The target is a MoaD/ThiS family protein from Nitrospirota.

Target sequence: MITIRVYGQTLLSCVEDPEIQCELDRPVLTVRDLLEAQADRLGSNILEFMRKSELLVTVNQKVSTLETKVKDGDVVKLTHQFHPQHDGALWHNP

Starting minibinder sequence: SYADARVRPYTRQVEHKGRTVTAWVFDLVLKDGTILARGQAVSPEDAARMRVSMYEIAEVFRDNQ

A model of the two together, with the target as the first chain:
Amino acid sequence: MITIRVYGQTLLSCVEDPEIQCELDRPVLTVRDLLEAQADRLGSNILEFMRKSELLVTVNQKVSTLETKVKDGDVVKLTHQFHPQHDGALWHNP
Amino acid sequence: SYADARVRPYTRQVEHKGRTVTAWVFDLVLKDGTILARGQAVSPEDAARMRVSMYEIAEVFRDNQ
Repeated sequence: MITIRVYGQTLLSCVEDPEIQCELDRPVLTVRDLLEAQADRLGSNILEFMRKSELLVTVNQKVSTLETKVKDGDVVKLTHQFHPQHDGALWHNP
Repeated sequence: SYADARVRPYTRQVEHKGRTVTAWVFDLVLKDGTILARGQAVSPEDAARMRVSMYEIAEVFRDNQ
């Protein structure tokens, strides 16, 4: 059982249920694979943010990526991270 | 624990394409001054969106308790 939680008004406006519990369908699965597998429950807007590189992801309270592997018992948190449209913008995470 | 994470907005002057311009900066900071993340933009359009985004990111960090 993996838990997906959605945070922030941008993503919350796109989902019916901000918390989804799901079973693994195979032993090795990335965050990307997990979100694609839950597309019907998450909705197309969340998947579009994923494709635009506008999702911030944590796994078990650690900043992670879409390529991070997930396992049974993991908590995956999502929020929107804006992708700048103009030069001179940057994000710096520690 | 990041439970006290807050967004600190401010401006500073930066060089961009050979000109001095205003940058909007959004620091995600802890009470002790530690900076967890920073967003910076020189376009008002990007700055407005980045500000909203950093407040939403702060919600994830604060809930990591």

All structures and outcomes here were predicted by computer, and none was confirmed by experiment.

## Design 1: M50Q/E59I

The mutations M50Q/E59I brought a large predicted loss against the starting sequence, the initial baseline. In the binder's helix, Met50 had rested on target Trp91, and Glu59 had hydrogen-bonded to the backbone of target Gly8. The mutant could not be placed reliably on the target. Glutamine may be a poor substitute for a greasy side chain beside an indole ring, but the two mutations could not be judged separately.

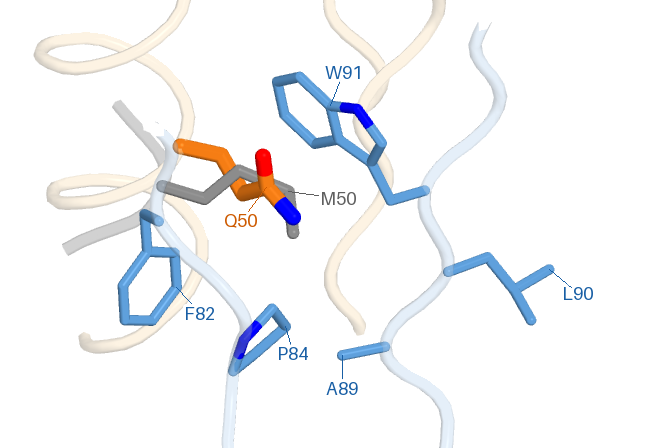
M50Q near target Phe82, Pro84, Ala89, Leu90 and Trp91, with the old side chain in gray, the new one in orange and target residues in blue. Here and below, any dashes link polar atoms that lie close in one sampled model; the text goes by what most predictions agree on, which may be fewer bonds.

## Design 2: R49Y/D63E

With R49Y/D63E, the design ranked far lower than the baseline. Tyr49 in the binder's helix lay against target Phe82, as the arginine had. In the loop after the helix, Asp63 had hydrogen-bonded to target Tyr7 and formed a salt bridge with target Lys77, whereas Glu63 found no stable partner. The charge was unchanged, so side-chain length may matter here, although Tyr49 could share the blame.

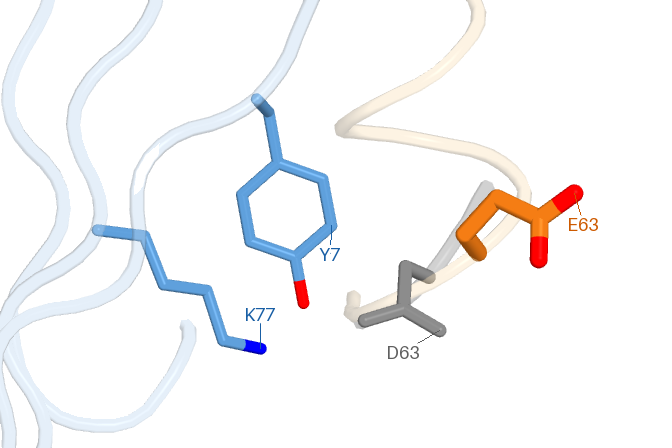
D63E beside target Tyr7 and Lys77.

## Design 3: V60I/F61L

V60I/F61L underperformed in silico by a wide margin. Near the end of the binder's helix, Val60 had nestled among target Tyr7, Lys77 and Thr79, while binder Phe61 covered target Val63. No trustworthy complex emerged for the mutant. Both replacements were hydrophobic, which suggested that shape mattered at one or both positions.

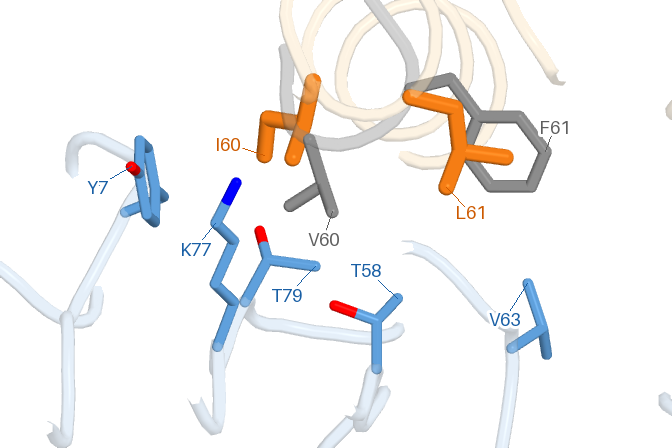
V60I/F61L with target Tyr7, Thr58, Val63, Lys77 and Thr79.

## Design 4: M54I/I57V

The helix mutations M54I/I57V ranked lower than the baseline. Binder Ile54 still touched target Trp91, as the methionine had. Binder Val57 kept the isoleucine's contacts with target Leu56 and Gln81 but no longer reached Trp91, and binder Ser53 lost its hydrogen bond to the backbone of target His80. The shorter valine plausibly left the site underfilled, though it was not tested alone.

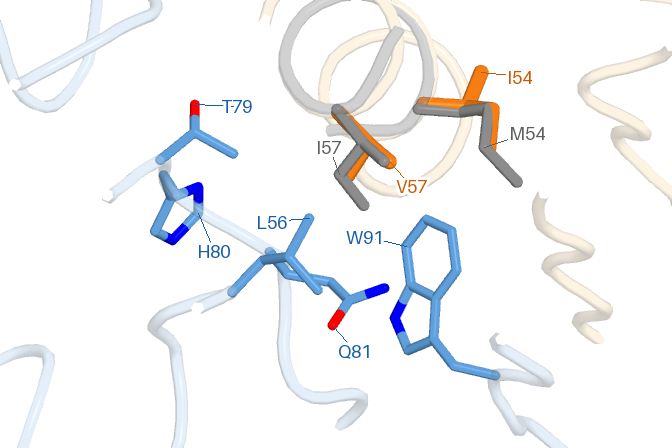
M54I/I57V with target Leu56, Thr79, His80, Gln81 and Trp91.

## Design 5: E56L

E56L on its own produced a large predicted loss. From the binder's helix, Glu56 had lain against target Gly8 and Thr10, hydrogen-bonding to the backbone of Gln9 and Thr10 and to the Thr10 side chain. The leucine mutant had no dependable docking arrangement. A leucine side chain cannot accept hydrogen bonds, so the likely cause was the removal of a polar anchor.

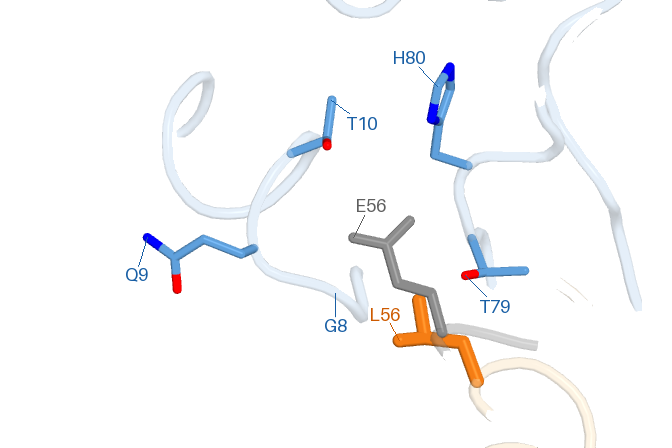
E56L near target Gly8, Gln9, Thr10, Thr79 and His80.

## Design 6: A37K/E59A

A37K/E59A outperformed the starting sequence in silico and became the baseline. On the binder's third strand, Ala37 had only grazed the target's C-terminal residues. Lys37 reached far enough to lie along target Trp91 and hydrogen-bond to target Gln81 and Asn93, a setting suited to a long aliphatic chain with a polar tip. Binder Ala59 gave up the bond to target Gly8 and merely brushed target Tyr7. The lysine seemed the likelier source of the gain, but neither mutation was isolated.

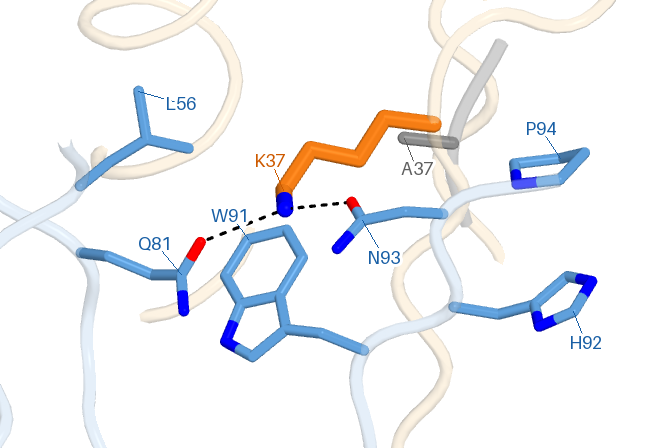
A37K among target Leu56, Gln81, Trp91, His92, Asn93 and Pro94.

## Design 7: R38T/S53K

The design carrying R38T/S53K ranked far lower. Binder Arg38, on the third strand, had paired with target His92 through the backbone, which threonine could in principle also do. Binder Ser53 had sat against target Phe82 and Trp91 while hydrogen-bonding to the target backbone at His80 and Phe82. Lysine was probably too long for that space, but the mutant's placement was too uncertain to show this or to clear Thr38.

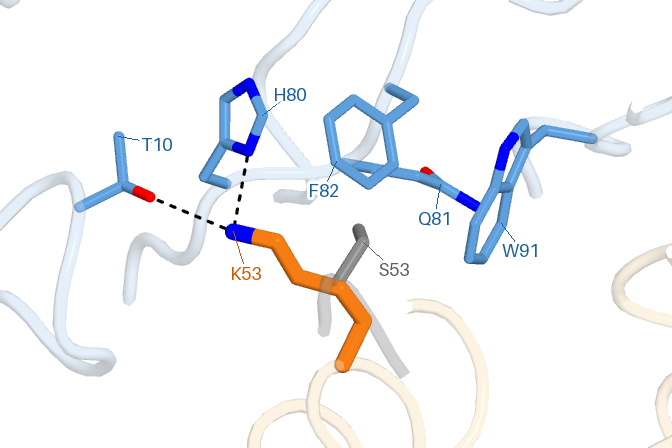
S53K with target Thr10, His80, Gln81, Phe82 and Trp91.

## Design 8: H16K

H16K, on the binder's first strand, gave a predicted loss. His16 had leaned on target Asp87, and the lysine kept that contact while adding a hydrogen bond to the aspartate's backbone. Next door, binder Lys17 stopped packing against Asp87, and the binder's C-terminus both gained and lost contacts. These changes did not clearly explain the result.

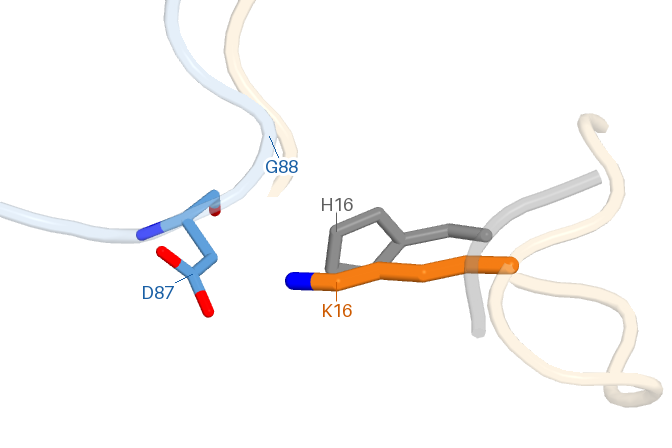
H16K beside target Asp87 and Gly88.

## Design 9: E56A/I57M

E56A/I57M underperformed badly in silico, and no reliable complex was obtained. Alanine, like leucine before it, lacked the carboxylate that had held target Gln9 and Thr10. Methionine replaced the branched binder Ile57, which had fitted among target Leu56, Thr79, Gln81 and Trp91. Losing the glutamate may have been enough, so the effect of methionine remained unknown.

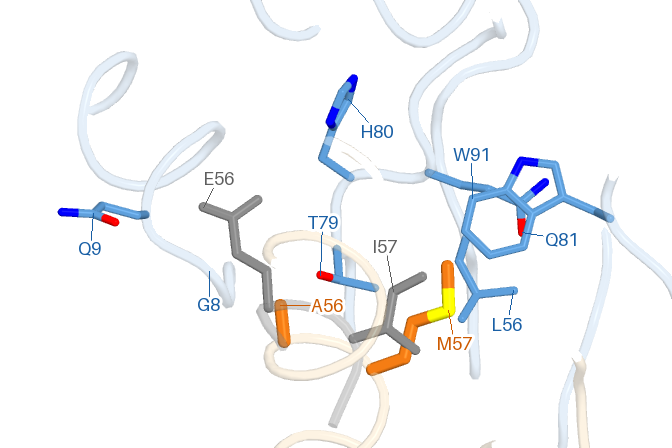
E56A/I57M with target Gly8, Gln9, Leu56, Thr79, Gln81 and Trp91.

## Design 10: Q40E/Q65N

Q40E/Q65N yielded a predicted gain, and both mutations joined the baseline. On the binder's third strand, Glu40 kept the glutamine's backbone pairing with target Leu90. Just beyond it, binder Ala41 now touched target Ala89, and binder Val42 paired its backbone with target Gly88. At the binder's C-terminus, Gln65 had bonded through its backbone to target Gln61 and Lys77, whereas Asn65 did so to target Arg5. The longer strand pairing may have helped, but the credit could not be assigned to either mutation.

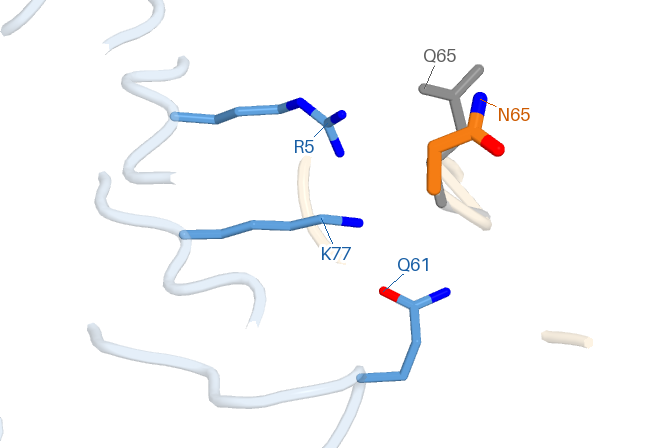
Q65N near target Arg5, Gln61 and Lys77.

## Design 11: M50F/V60S

For M50F/V60S, the predicted loss was large. Binder Phe50 kept the methionine's contacts with target Phe82 and Trp91 and spread onto Pro84, Ala89 and Leu90. Binder Ser60 hydrogen-bonded to target Thr79 and, through its backbone, to Lys77, but lost the valine's packing against target Thr58 and Lys77. The salt bridge from binder Lys17 to target Asp87 also disappeared. The new contacts may have been outweighed by crowding from the ring, a polar group in the valine's niche, or both.

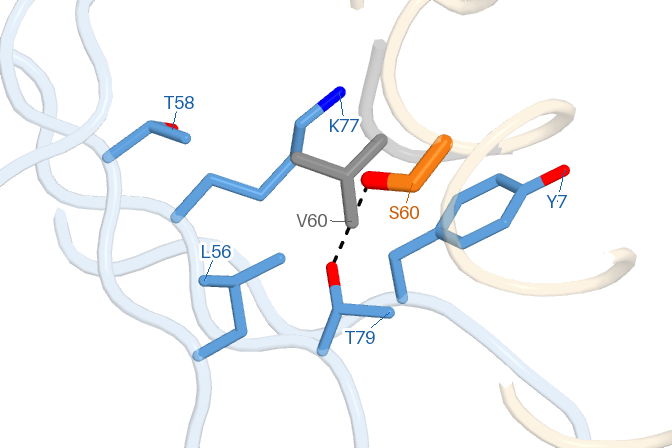
V60S among target Tyr7, Leu56, Thr58, Lys77 and Thr79.

## Design 12: K37M/A41Y

K37M/A41Y, both on the binder's third strand, ranked far below the baseline. Met37 lay against target Leu56 and Trp91 but could not make the lysine's hydrogen bonds to Gln81 and Asn93. Binder Tyr41 kept the contact with target Ala89 and added Pro84, while the adjacent backbone bond from binder Val42 to target Gly88 broke. Either the missing amine or a bulky ring lifting the strand could have been responsible.

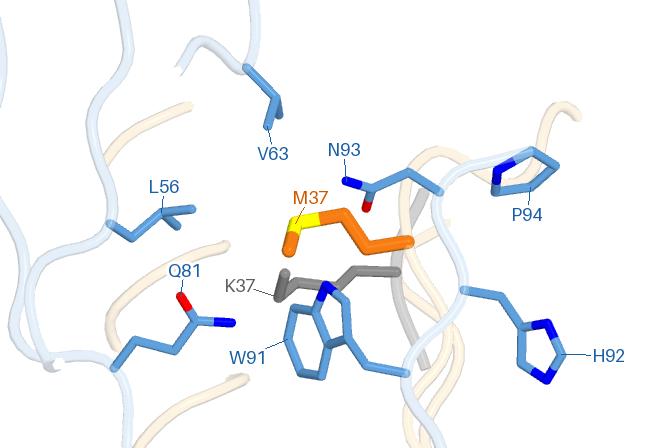
K37M with target Leu56, Val63, Gln81, Trp91 and Asn93.

## Design 13: S43R/I57R

S43R/I57R led to a large predicted loss, with no convincing bound structure. Ser43, in the loop before the binder's helix, had touched target His86, while binder Ile57 had been tucked against target Leu56, Thr79, Gln81 and Trp91. A long, charged side chain looked harder to accommodate at the second site, though this design alone could not establish that.

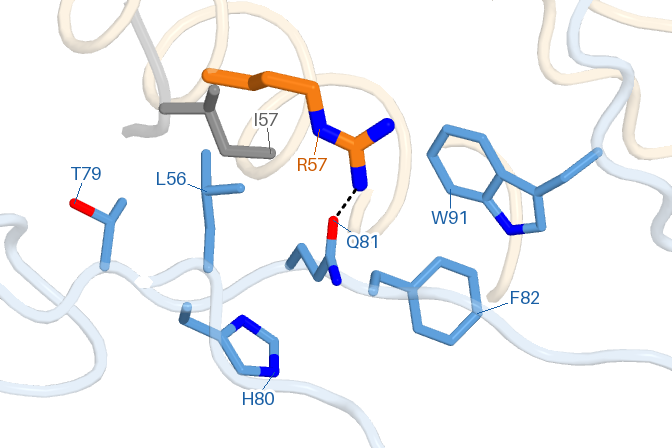
I57R among target Leu56, Thr79, His80, Gln81, Phe82 and Trp91.

## Design 14: S43R

S43R alone ranked higher and was carried into the baseline. Binder Arg43 preserved the serine's contact with target His86 and added a hydrogen bond to it, probably thanks to its longer reach. This result also pointed to I57R as the damaging mutation in the previous design.

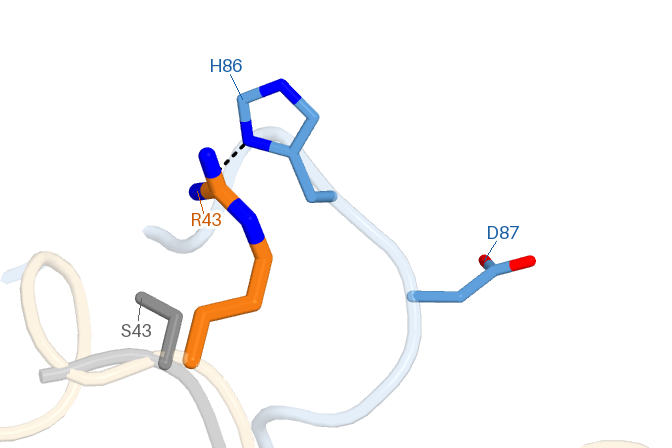
S43R beside target His86 and Asp87.

## Design 15: E40S/I57Y

With E40S/I57Y, the binder greatly underperformed in silico. Its Ser40 maintained the backbone pairing with target Leu90. Binder Tyr57 stayed on target Leu56 but left Thr79, Gln81 and Trp91 for the target's Val57, Thr58 and Val63, hydrogen-bonding to the backbone of Val57. Binder Glu56 also lost its hydrogen bonds to target Thr10. The ring was probably too large for the isoleucine's site, although a cost from Ser40 could not be excluded.

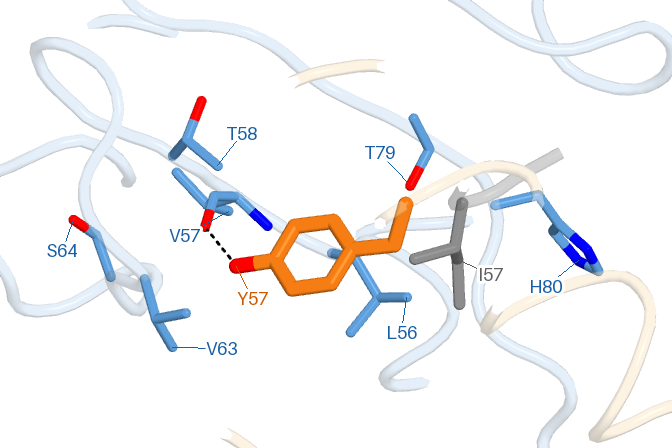
I57Y near target Leu56, Val57, Thr58, Val63 and Thr79.

## Design 16: N64H

N64H ranked about level with the baseline and was not kept. In the binder's C-terminal loop, asparagine and histidine made the same backbone hydrogen bond to target Gln61. A contact through the main chain would be expected to tolerate such an exchange.

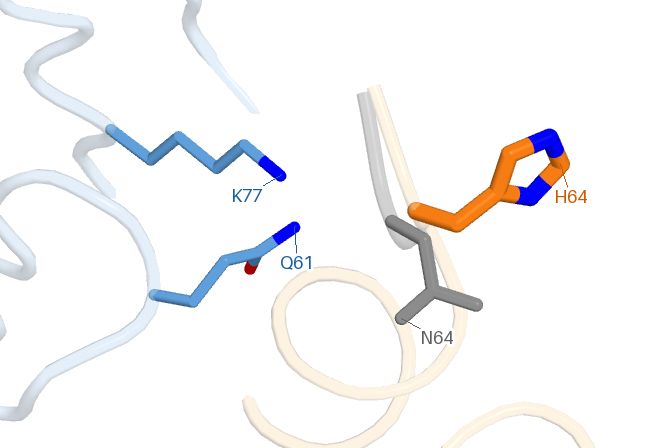
N64H beside target Gln61 and Lys77.

## Design 17: S53T

S53T caused a large predicted loss. Binder Thr53 touched target Gln81 and Trp91 but lacked the serine's hydrogen bonds to the target backbone at His80 and Phe82. One helical turn away, binder Glu56 lost its bonds to target Thr10. Since threonine retains the hydroxyl, its added methyl group probably kept the helix from seating properly, consistent with the result for the lysine-containing design.

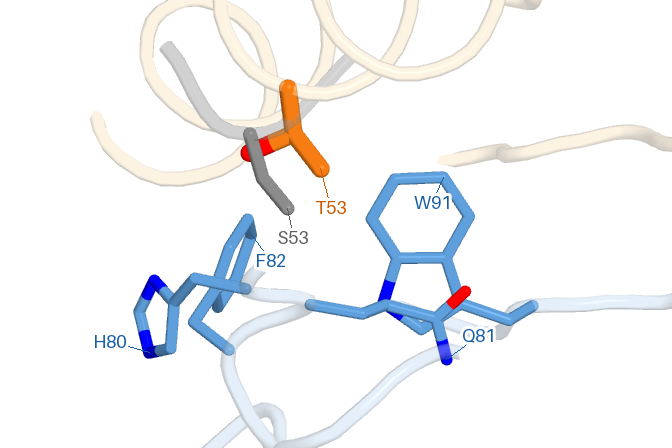
S53T with target His80, Gln81, Phe82 and Trp91.

## The final design

Design 14 was the best overall. It carried A37K/Q40E/S43R/E59A/Q65N and ranked far higher than the starting sequence, with a confidently predicted interface.

Final sequence: SYADARVRPYTRQVEHKGRTVTAWVFDLVLKDGTILKRGEAVRPEDAARMRVSMYEIAAVFRDNN

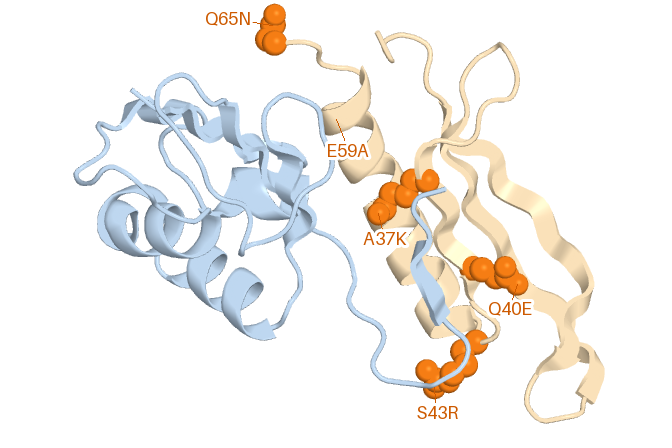
The whole final complex, with the target in pale blue, the binder in pale orange and side chains that differ from the start as orange spheres.

## What this target wants

The predictions favored a binder that paired a strand with the target's C-terminal segment and laid a helix across target Phe82 and Trp91. The pairing ran through the backbone of binder residues 38, 40 and 42. Around it, the higher-ranked designs had long side chains with polar tips: Lys37 reaching target Gln81 and Asn93, and Arg43 reaching target His86. Only the arginine's benefit was shown alone.

On the binder's helix, the clearest predicted preferences were a very small hydrogen-bonding residue, serine, at 53 and a glutamate at 56 to engage target Gln9 and Thr10. Position 57 favored a medium-sized, branched hydrophobe, with isoleucine the best tried. Evidence from paired mutations, and therefore weaker, supported keeping the binder's hydrophobic Met50, Met54, Val60 and Phe61, its small Ala41 and its short, acidic Asp63. Binder Glu59 was dispensable, and position 64 tolerated histidine.

The predictions argued against added bulk at binder position 53, a nonpolar residue at 56, arginine or probably a large ring at 57, and lysine at 16. Even conservative swaps on the helix's contact face could be costly, and additional contacts did not by themselves make a design rank higher.